Scientist: An aspartate on one helix of the target, a bacterial four helix bundle protein, meets both basic and aromatic side chains of a 63-residue minibinder.

The target sequence is MTKSAEAMKLRTKEFALRVIKMVRSLPKDFAAQTIGKQVLRSATSVGANYRAASRGRSAAEFRAKIGIVLEECDETAYWIELVRDSGILPPTRLVPLLQEASEITAMMVASLNTSKRNNP

The starting binder is SRAELERQRRAARVDKKEQSRIGLEADKLYPAGKITRAEQDQAVRNADDGWAEFIKIQAKLLQ

Folding the sequences together gives this model.
Amino acid sequence: MTKSAEAMKLRTKEFALRVIKMVRSLPKDFAAQTIGKQVLRSATSVGANYRAASRGRSAAEFRAKIGIVLEECDETAYWIELVRDSGILPPTRLVPLLQEASEITAMMVASLNTSKRNNP
Amino acid sequence: SRAELERQRRAARVDKKEQSRIGLEADKLYPAGKITRAEQDQAVRNADDGWAEFIKIQAKLLQ
Repeated sequence: MTKSAEAMKLRTKEFALRVIKMVRSLPKDFAAQTIGKQVLRSATSVGANYRAASRGRSAAEFRAKIGIVLEECDETAYWIELVRDSGILPPTRLVPLLQEASEITAMMVASLNTSKRNNP
Repeated sequence: SRAELERQRRAARVDKKEQSRIGLEADKLYPAGKITRAEQDQAVRNADDGWAEFIKIQAKLLQ
């Protein structure tokens, strides 16, 4: 729990920092700035909610918080896809962020499976 | 094809959202005595399976 949870806290924080860097590079037009606000909120929420989940006192509390992390991570991926598909930024800059969002999502599902096994 | 994968992802996104809602509700209903442990376990499994399917499709789209 401790080493794995600490690694994921760092990984989700670093993911948020990478999204912040992407948002800082967005053009200043209305559409890009609107998407930027949305993705900034959702990406920072991933790490914040993971930290809350890691402090949960029951399996049900943990699963509820990880569910929020999963939805925020999927929302983050959606906003990044919009940046890619709208042509606001070059697609090659966004693929690594989309891949990381997918990997974090997969690891969170694995965490749910582990929690279910340990607290049937 | 990419178009087919995107259709599958849209369907999987709807499903994992609904199964997640049901799973979270089951976590409330079981302690309240309104469903069995087996029913709770199945709802949680369905929610996890929904996310797993969604992730699988998403990974294919990123390739």

How do they fit together?

Colleague: Every structure and outcome here is a computed prediction, not a measurement. That aspartate is the target's Asp74, which forms an acidic stripe with Glu71 and Glu81. The binder's first helix lines up basic residues along it, while the second lays Trp51 against the target's Leu70, Glu71, Thr105 and Val109.

Scientist: What does the substitution p.Lys16Leu do in the binder's first helix?

Colleague: Lys16 forms salt bridges with the target's Glu71 and Asp74. The leucine variant is expected to be a far weaker binder than the start, and it cannot be placed reliably. Leucine has no charge to offer these carboxylates, which probably explains the loss.

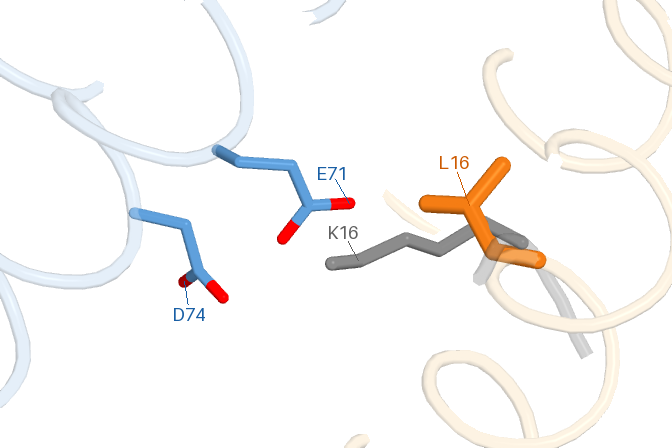
The substitution p.Lys16Leu is overlaid on the earlier pose, with the old side chain gray, the new one orange and target Glu71 and Asp74 blue. Throughout, dashed lines are the polar contacts of just the one model drawn; the text counts only contacts that most of the models share.

Scientist: And p.Ile55Lys, in the second helix?

Colleague: Ile55 rests against the target's Thr105, Ala106 and Val109. Lysine is expected to hurt badly. No dependable arrangement emerges, perhaps because burying a charge against this largely nonpolar patch is costly.

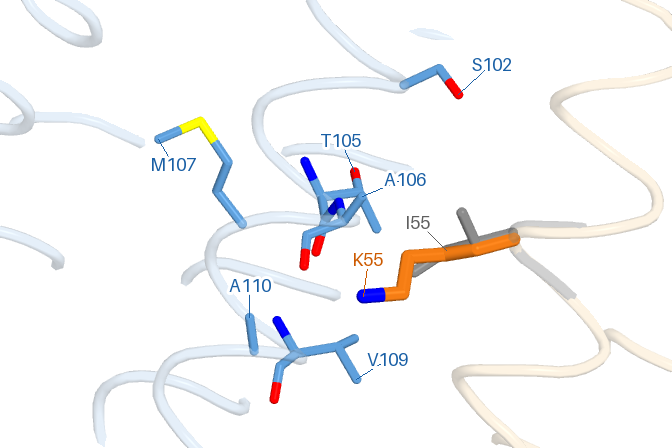
An overlay on the earlier pose shows p.Ile55Lys near target Thr105, Ala106 and Val109.

Scientist: How does p.Arg37Lys compare?

Colleague: Arg37, early in the second helix, lies against the target's loop residue Pro120 and hydrogen bonds to its backbone. The substitution is computed to be neutral, so the start remains the running best. Lysine only grazes Pro120, suggesting that the hydrogen bond contributes little.

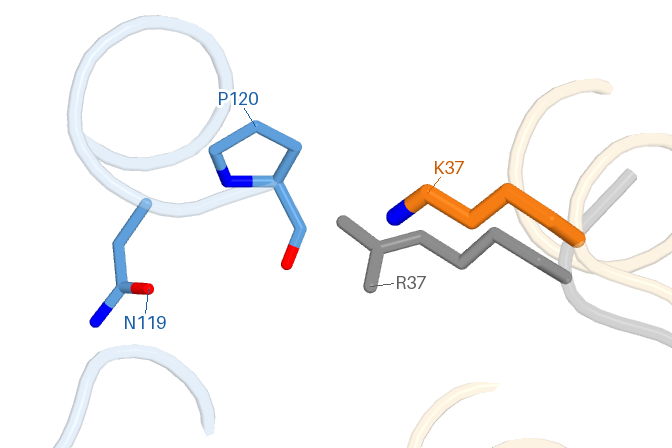
The substitution p.Arg37Lys appears beside target Asn119 and Pro120.

Scientist: What about the same exchange in the first helix, p.Arg13Lys?

Colleague: Arg13 makes a salt bridge with the target's Asp74. This step is expected to reduce affinity sharply, and the variant's placement is uncertain. Lysine keeps the charge, so the contacts alone do not explain it. This particular design may depend on arginine's longer reach.

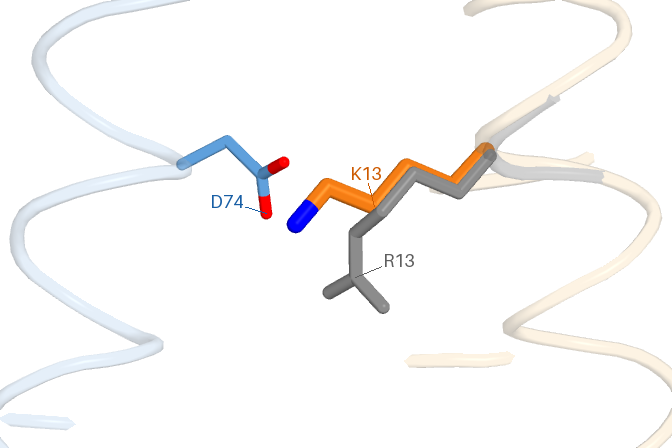
Target Asp74 is drawn with p.Arg13Lys laid onto the earlier pose.

Scientist: The next step is p.Phe54Tyr.

Colleague: Phe54, in the second helix, sets its ring against the target's Asp74. Tyrosine is computed to be highly unfavorable. There is no trustworthy complex to inspect, but the position may be too enclosed to accept an added polar group.

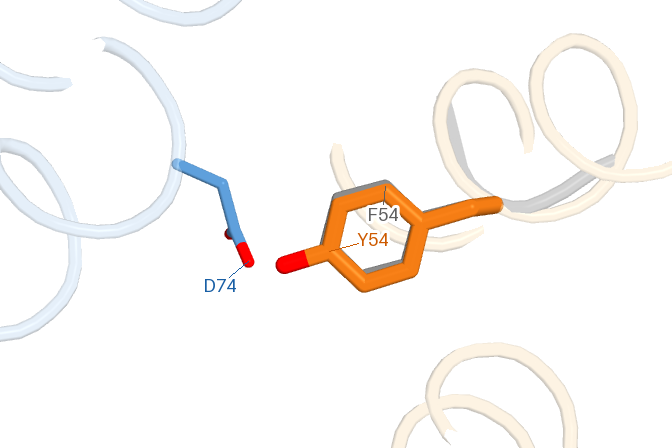
The earlier pose frames p.Phe54Tyr beside target Asp74.

Scientist: What happens with p.Ala47Trp?

Colleague: Ala47 sits in the second helix without any lasting target contact. Tryptophan is expected to enhance affinity greatly, and this variant becomes the running best. The indole lies against the target's Arg63 and Leu112, and the binder's Val44 now meets Arg63 too. The large ring likely fills space that alanine leaves empty.

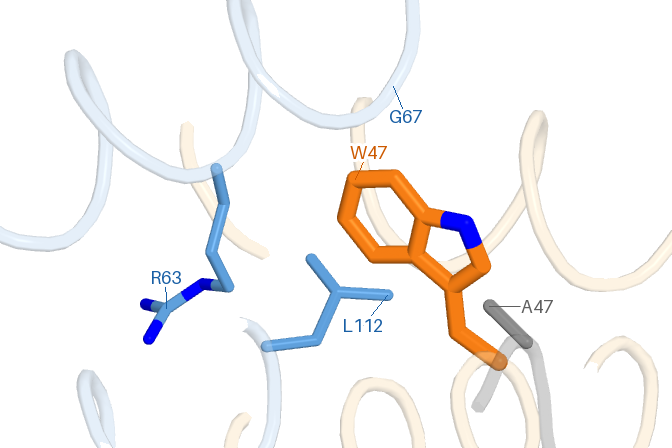
Target Arg63, Gly67 and Leu112 are shown around p.Ala47Trp.

Scientist: With Trp47 carried forward, what does p.Arg37Met do?

Colleague: In this design the binder's Arg37 only brushes the target's Pro120. Methionine is expected neither to help nor to hurt, and is not kept. It finds no steady partner, which again suggests a peripheral position.

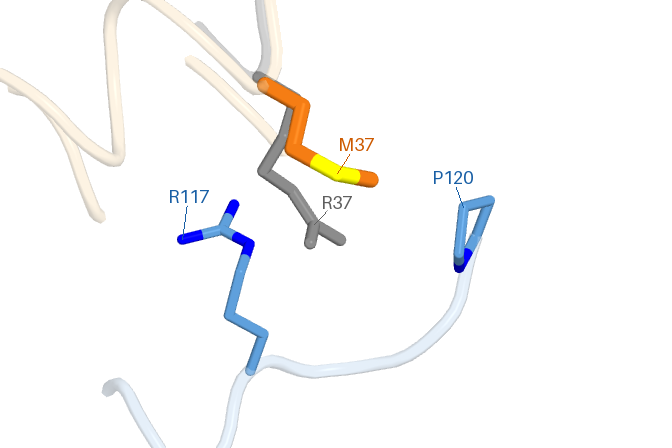
The substitution p.Arg37Met is drawn with target Arg117 and Pro120.

Scientist: And p.Ala59Met, toward the end of the second helix?

Colleague: Ala59 has no consistent contact with the target. The methionine variant is expected to be a stronger binder and takes over as the running best. Met59 reaches the target's Ser102 and Glu103, while the binder's Ile55 also settles against Ser102. A long, flexible side chain plausibly extends the packed surface.

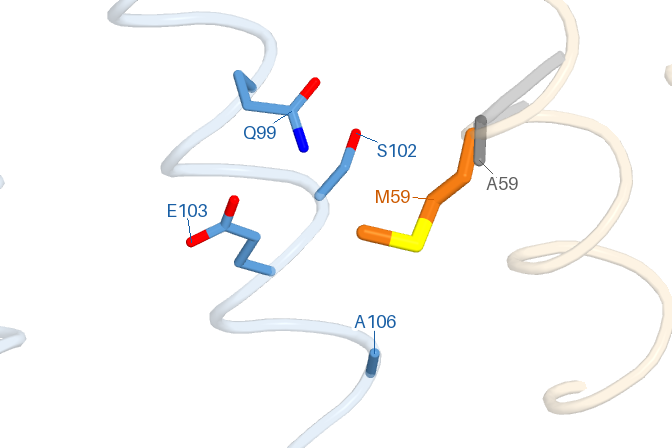
Target Gln99, Ser102, Glu103 and Ala106 accompany p.Ala59Met.

Scientist: How does p.Ala52Ile fare on the same helix?

Colleague: Ala52 makes glancing contact with the target's Val109. Isoleucine is computed to be unfavorable, so alanine stays. The new side chain does pack against Val109, so the contacts leave the result unexplained, though its branched shape might crowd the interface.

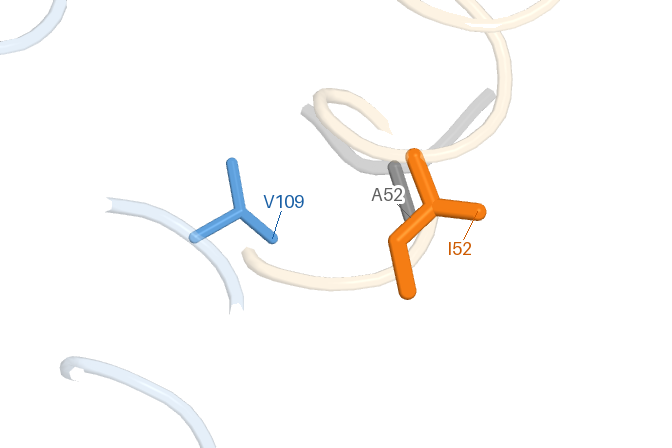
The substitution p.Ala52Ile is shown next to target Val109.

Scientist: What about p.Phe54Lys?

Colleague: The binder's Phe54 still leans on the target's Asp74. A large drop in affinity is expected, and the variant has no well-defined position. Although lysine could in principle pair with aspartate, the nonpolar ring seems to matter more here.

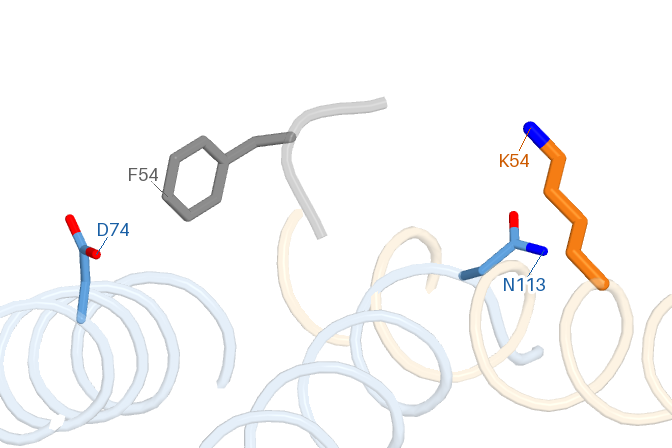
Laid onto the earlier pose, p.Phe54Lys appears with target Asp74 and Asn113.

Scientist: What follows from p.Asp48Ala?

Colleague: Asp48, in the second helix, pairs with the target's Lys116 in the starting design but rests against its Asn113 in the running best. Alanine is expected to help and is carried forward. It nestles against the target's Leu112, where a methyl group probably suits better than a carboxylate. The gain comes even though the binder's Ile55 loses target Ala106 and the binder's Arg45 approaches the like charge of Lys116.

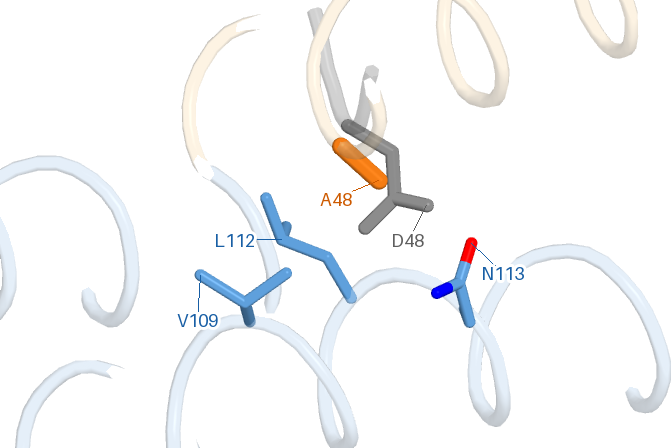
Target Val109, Leu112 and Asn113 are drawn around p.Asp48Ala.

Scientist: On that background, what does p.Phe54Arg do?

Colleague: It replaces the binder's ring against the target's Asp74. This variant is expected to be a much weaker binder, and no reliable binding mode appears. Tyrosine, lysine and arginine all add length and polarity, either of which may be the problem.

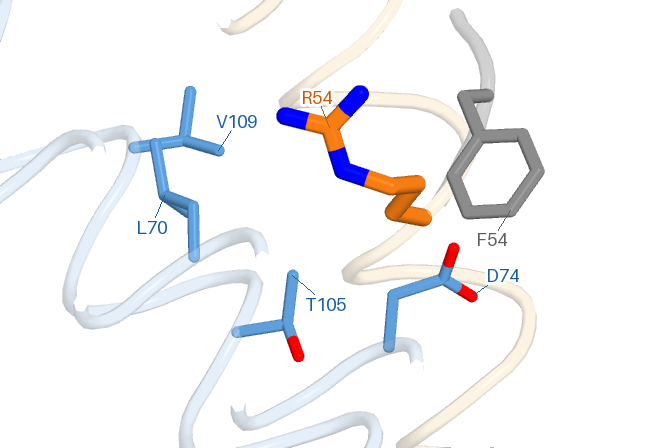
An overlay on the earlier pose places p.Phe54Arg among target Leu70, Asp74, Thr105 and Val109.

Scientist: And p.Gln40Tyr?

Colleague: Gln40, in the second helix, just skims the target's Arg63. Tyrosine is expected to reduce affinity and is dropped. It hydrogen bonds to Arg63, and the binder's Ile55 regains target Ala106, so the contacts do not account for the decline.

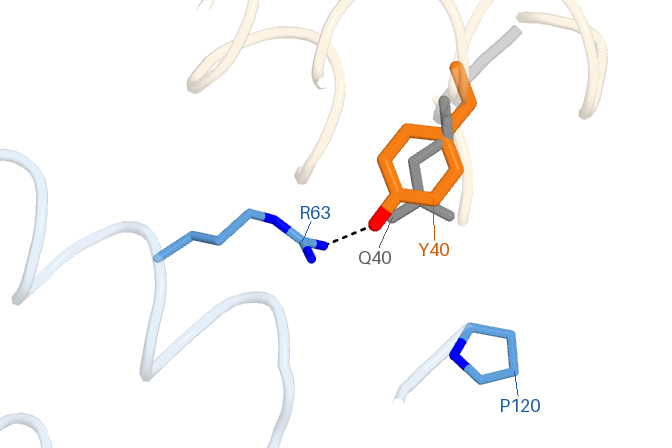
The substitution p.Gln40Tyr appears with target Arg63 and Pro120.

Scientist: What about p.Arg2Trp, at the beginning of the first helix?

Colleague: Arg2 sits near another positive charge, the target's Arg84. Affinity is expected to stay about level, leaving the running best unchanged. Trp2 holds no steady contact, the binder's Glu6 nears the like-charged target Glu81, and the binder's Val44 loses target Lys116. Those shifts may offset any relief from repulsion.

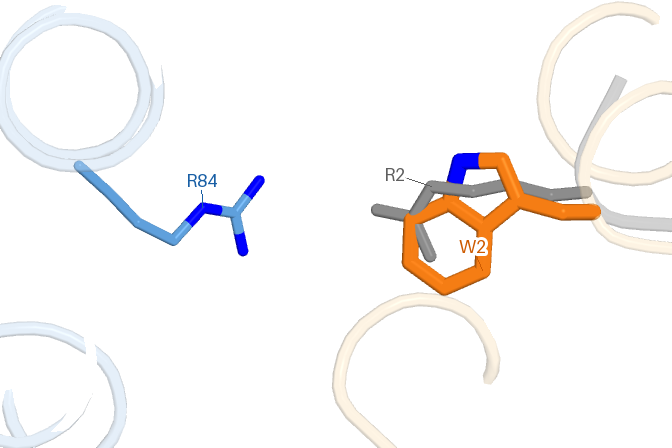
Target Arg84 is shown with p.Arg2Trp.

Scientist: At the binder's other end, how does p.Leu62Trp compare?

Colleague: Leu62 touches the target's Leu98 and Gln99. The step is computed to be roughly neutral, so leucine remains. Tryptophan meets the target's Ala77 and Leu98 and hydrogen bonds to Glu81. However, the binder's Ile55 and Met59 lose target Ser102 and Glu103 respectively, so gains and losses may cancel.

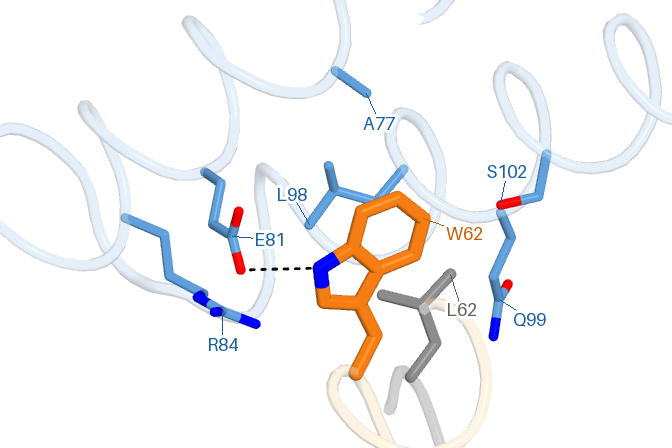
The substitution p.Leu62Trp is drawn among target Ala77, Glu81, Leu98 and Gln99.

Scientist: And p.Gln58Tyr, one helical turn earlier?

Colleague: Gln58 lightly contacts the target's Asp74, Ala77 and Ser102. The variant is expected to be a comparable binder and is not adopted. Tyrosine lies against the target's Glu81 and hydrogen bonds to it, which may only repay the cost of displacing water.

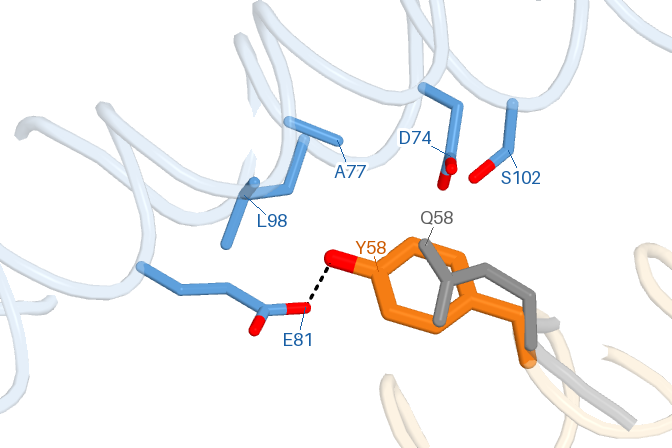
Target Asp74, Ala77, Glu81 and Ser102 accompany p.Gln58Tyr.

Scientist: What does p.Asp27Trp do in the first helix?

Colleague: Asp27 sits against the target's Ala60 and forms a salt bridge with its Arg63. Tryptophan is expected to hurt severely. It contacts the target's Arg63 and Ala64, while the binder's Val44 and Leu24 lose those respective partners. The binder's Trp47 gains target Gly67 and Ile55 regains target Ala106, but this apparently cannot replace the charge pair and the original packing.

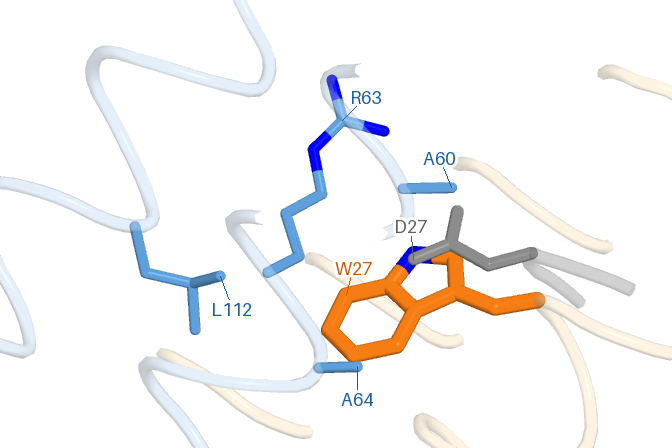
The substitution p.Asp27Trp is shown with target Ala60, Arg63 and Ala64.

Scientist: How does p.Arg13Lys fare on the current running best?

Colleague: The binder's Arg13 still pairs with the target's Asp74. This time the substitution is computed to be neutral, and arginine stays. Lysine preserves the salt bridge, although the binder's Val44 loses target Lys116. Better packing elsewhere may let this design tolerate a change that the start cannot.

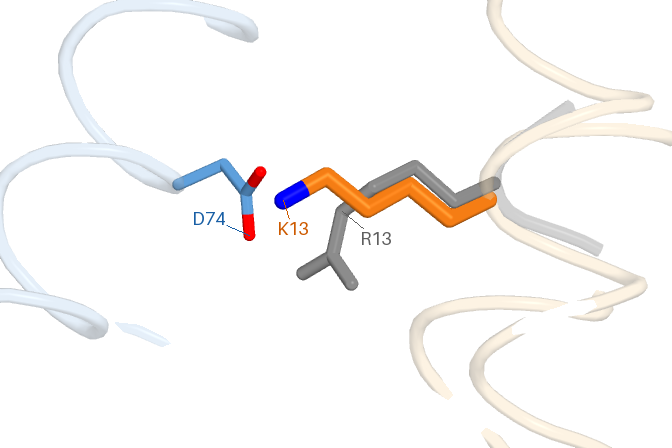
Target Asp74 appears beside p.Arg13Lys.

Scientist: Which variant ranks highest overall?

Colleague: The one combining p.Ala47Trp, p.Asp48Ala and p.Ala59Met, which is expected to be a far stronger binder than the start and has a confidently modelled interface.

Its sequence is SRAELERQRRAARVDKKEQSRIGLEADKLYPAGKITRAEQDQAVRNWADGWAEFIKIQMKLLQ

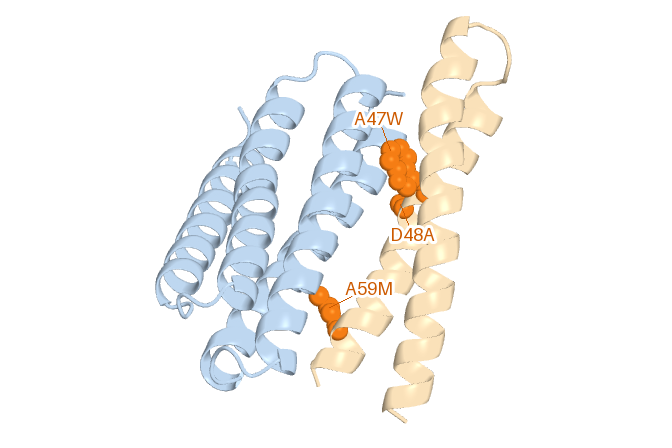
The whole final complex shows the target in pale blue and the binder in pale orange, with side chains that differ from the start as orange spheres.

Scientist: So what does this target want from a binder?

Colleague: The predictions favor complementary charges along the first helix. The binder's Arg9 pairs with target Glu81, Arg13 and Lys16 with target Asp74, and Asp27 with target Arg63.

On the second helix they favor nonpolar side chains sized to their space: bulky Trp47 against target Arg63 and Leu112, small alanines at 48 and 52, Phe54 against target Asp74, and Ile55 and Met59 along the target helix bearing Ser102. The binder's Trp51 packs centrally and its Leu24 covers target Ala64, though these, like Arg9, are never varied. Binder positions 2, 37, 58 and 62 appear indifferent to the substitutions tried.

The predictions argue against removing the binder's charge pairs at 16 and 27, putting polar or charged groups at 54, placing lysine at 55, or adding bulk at 40 and 52.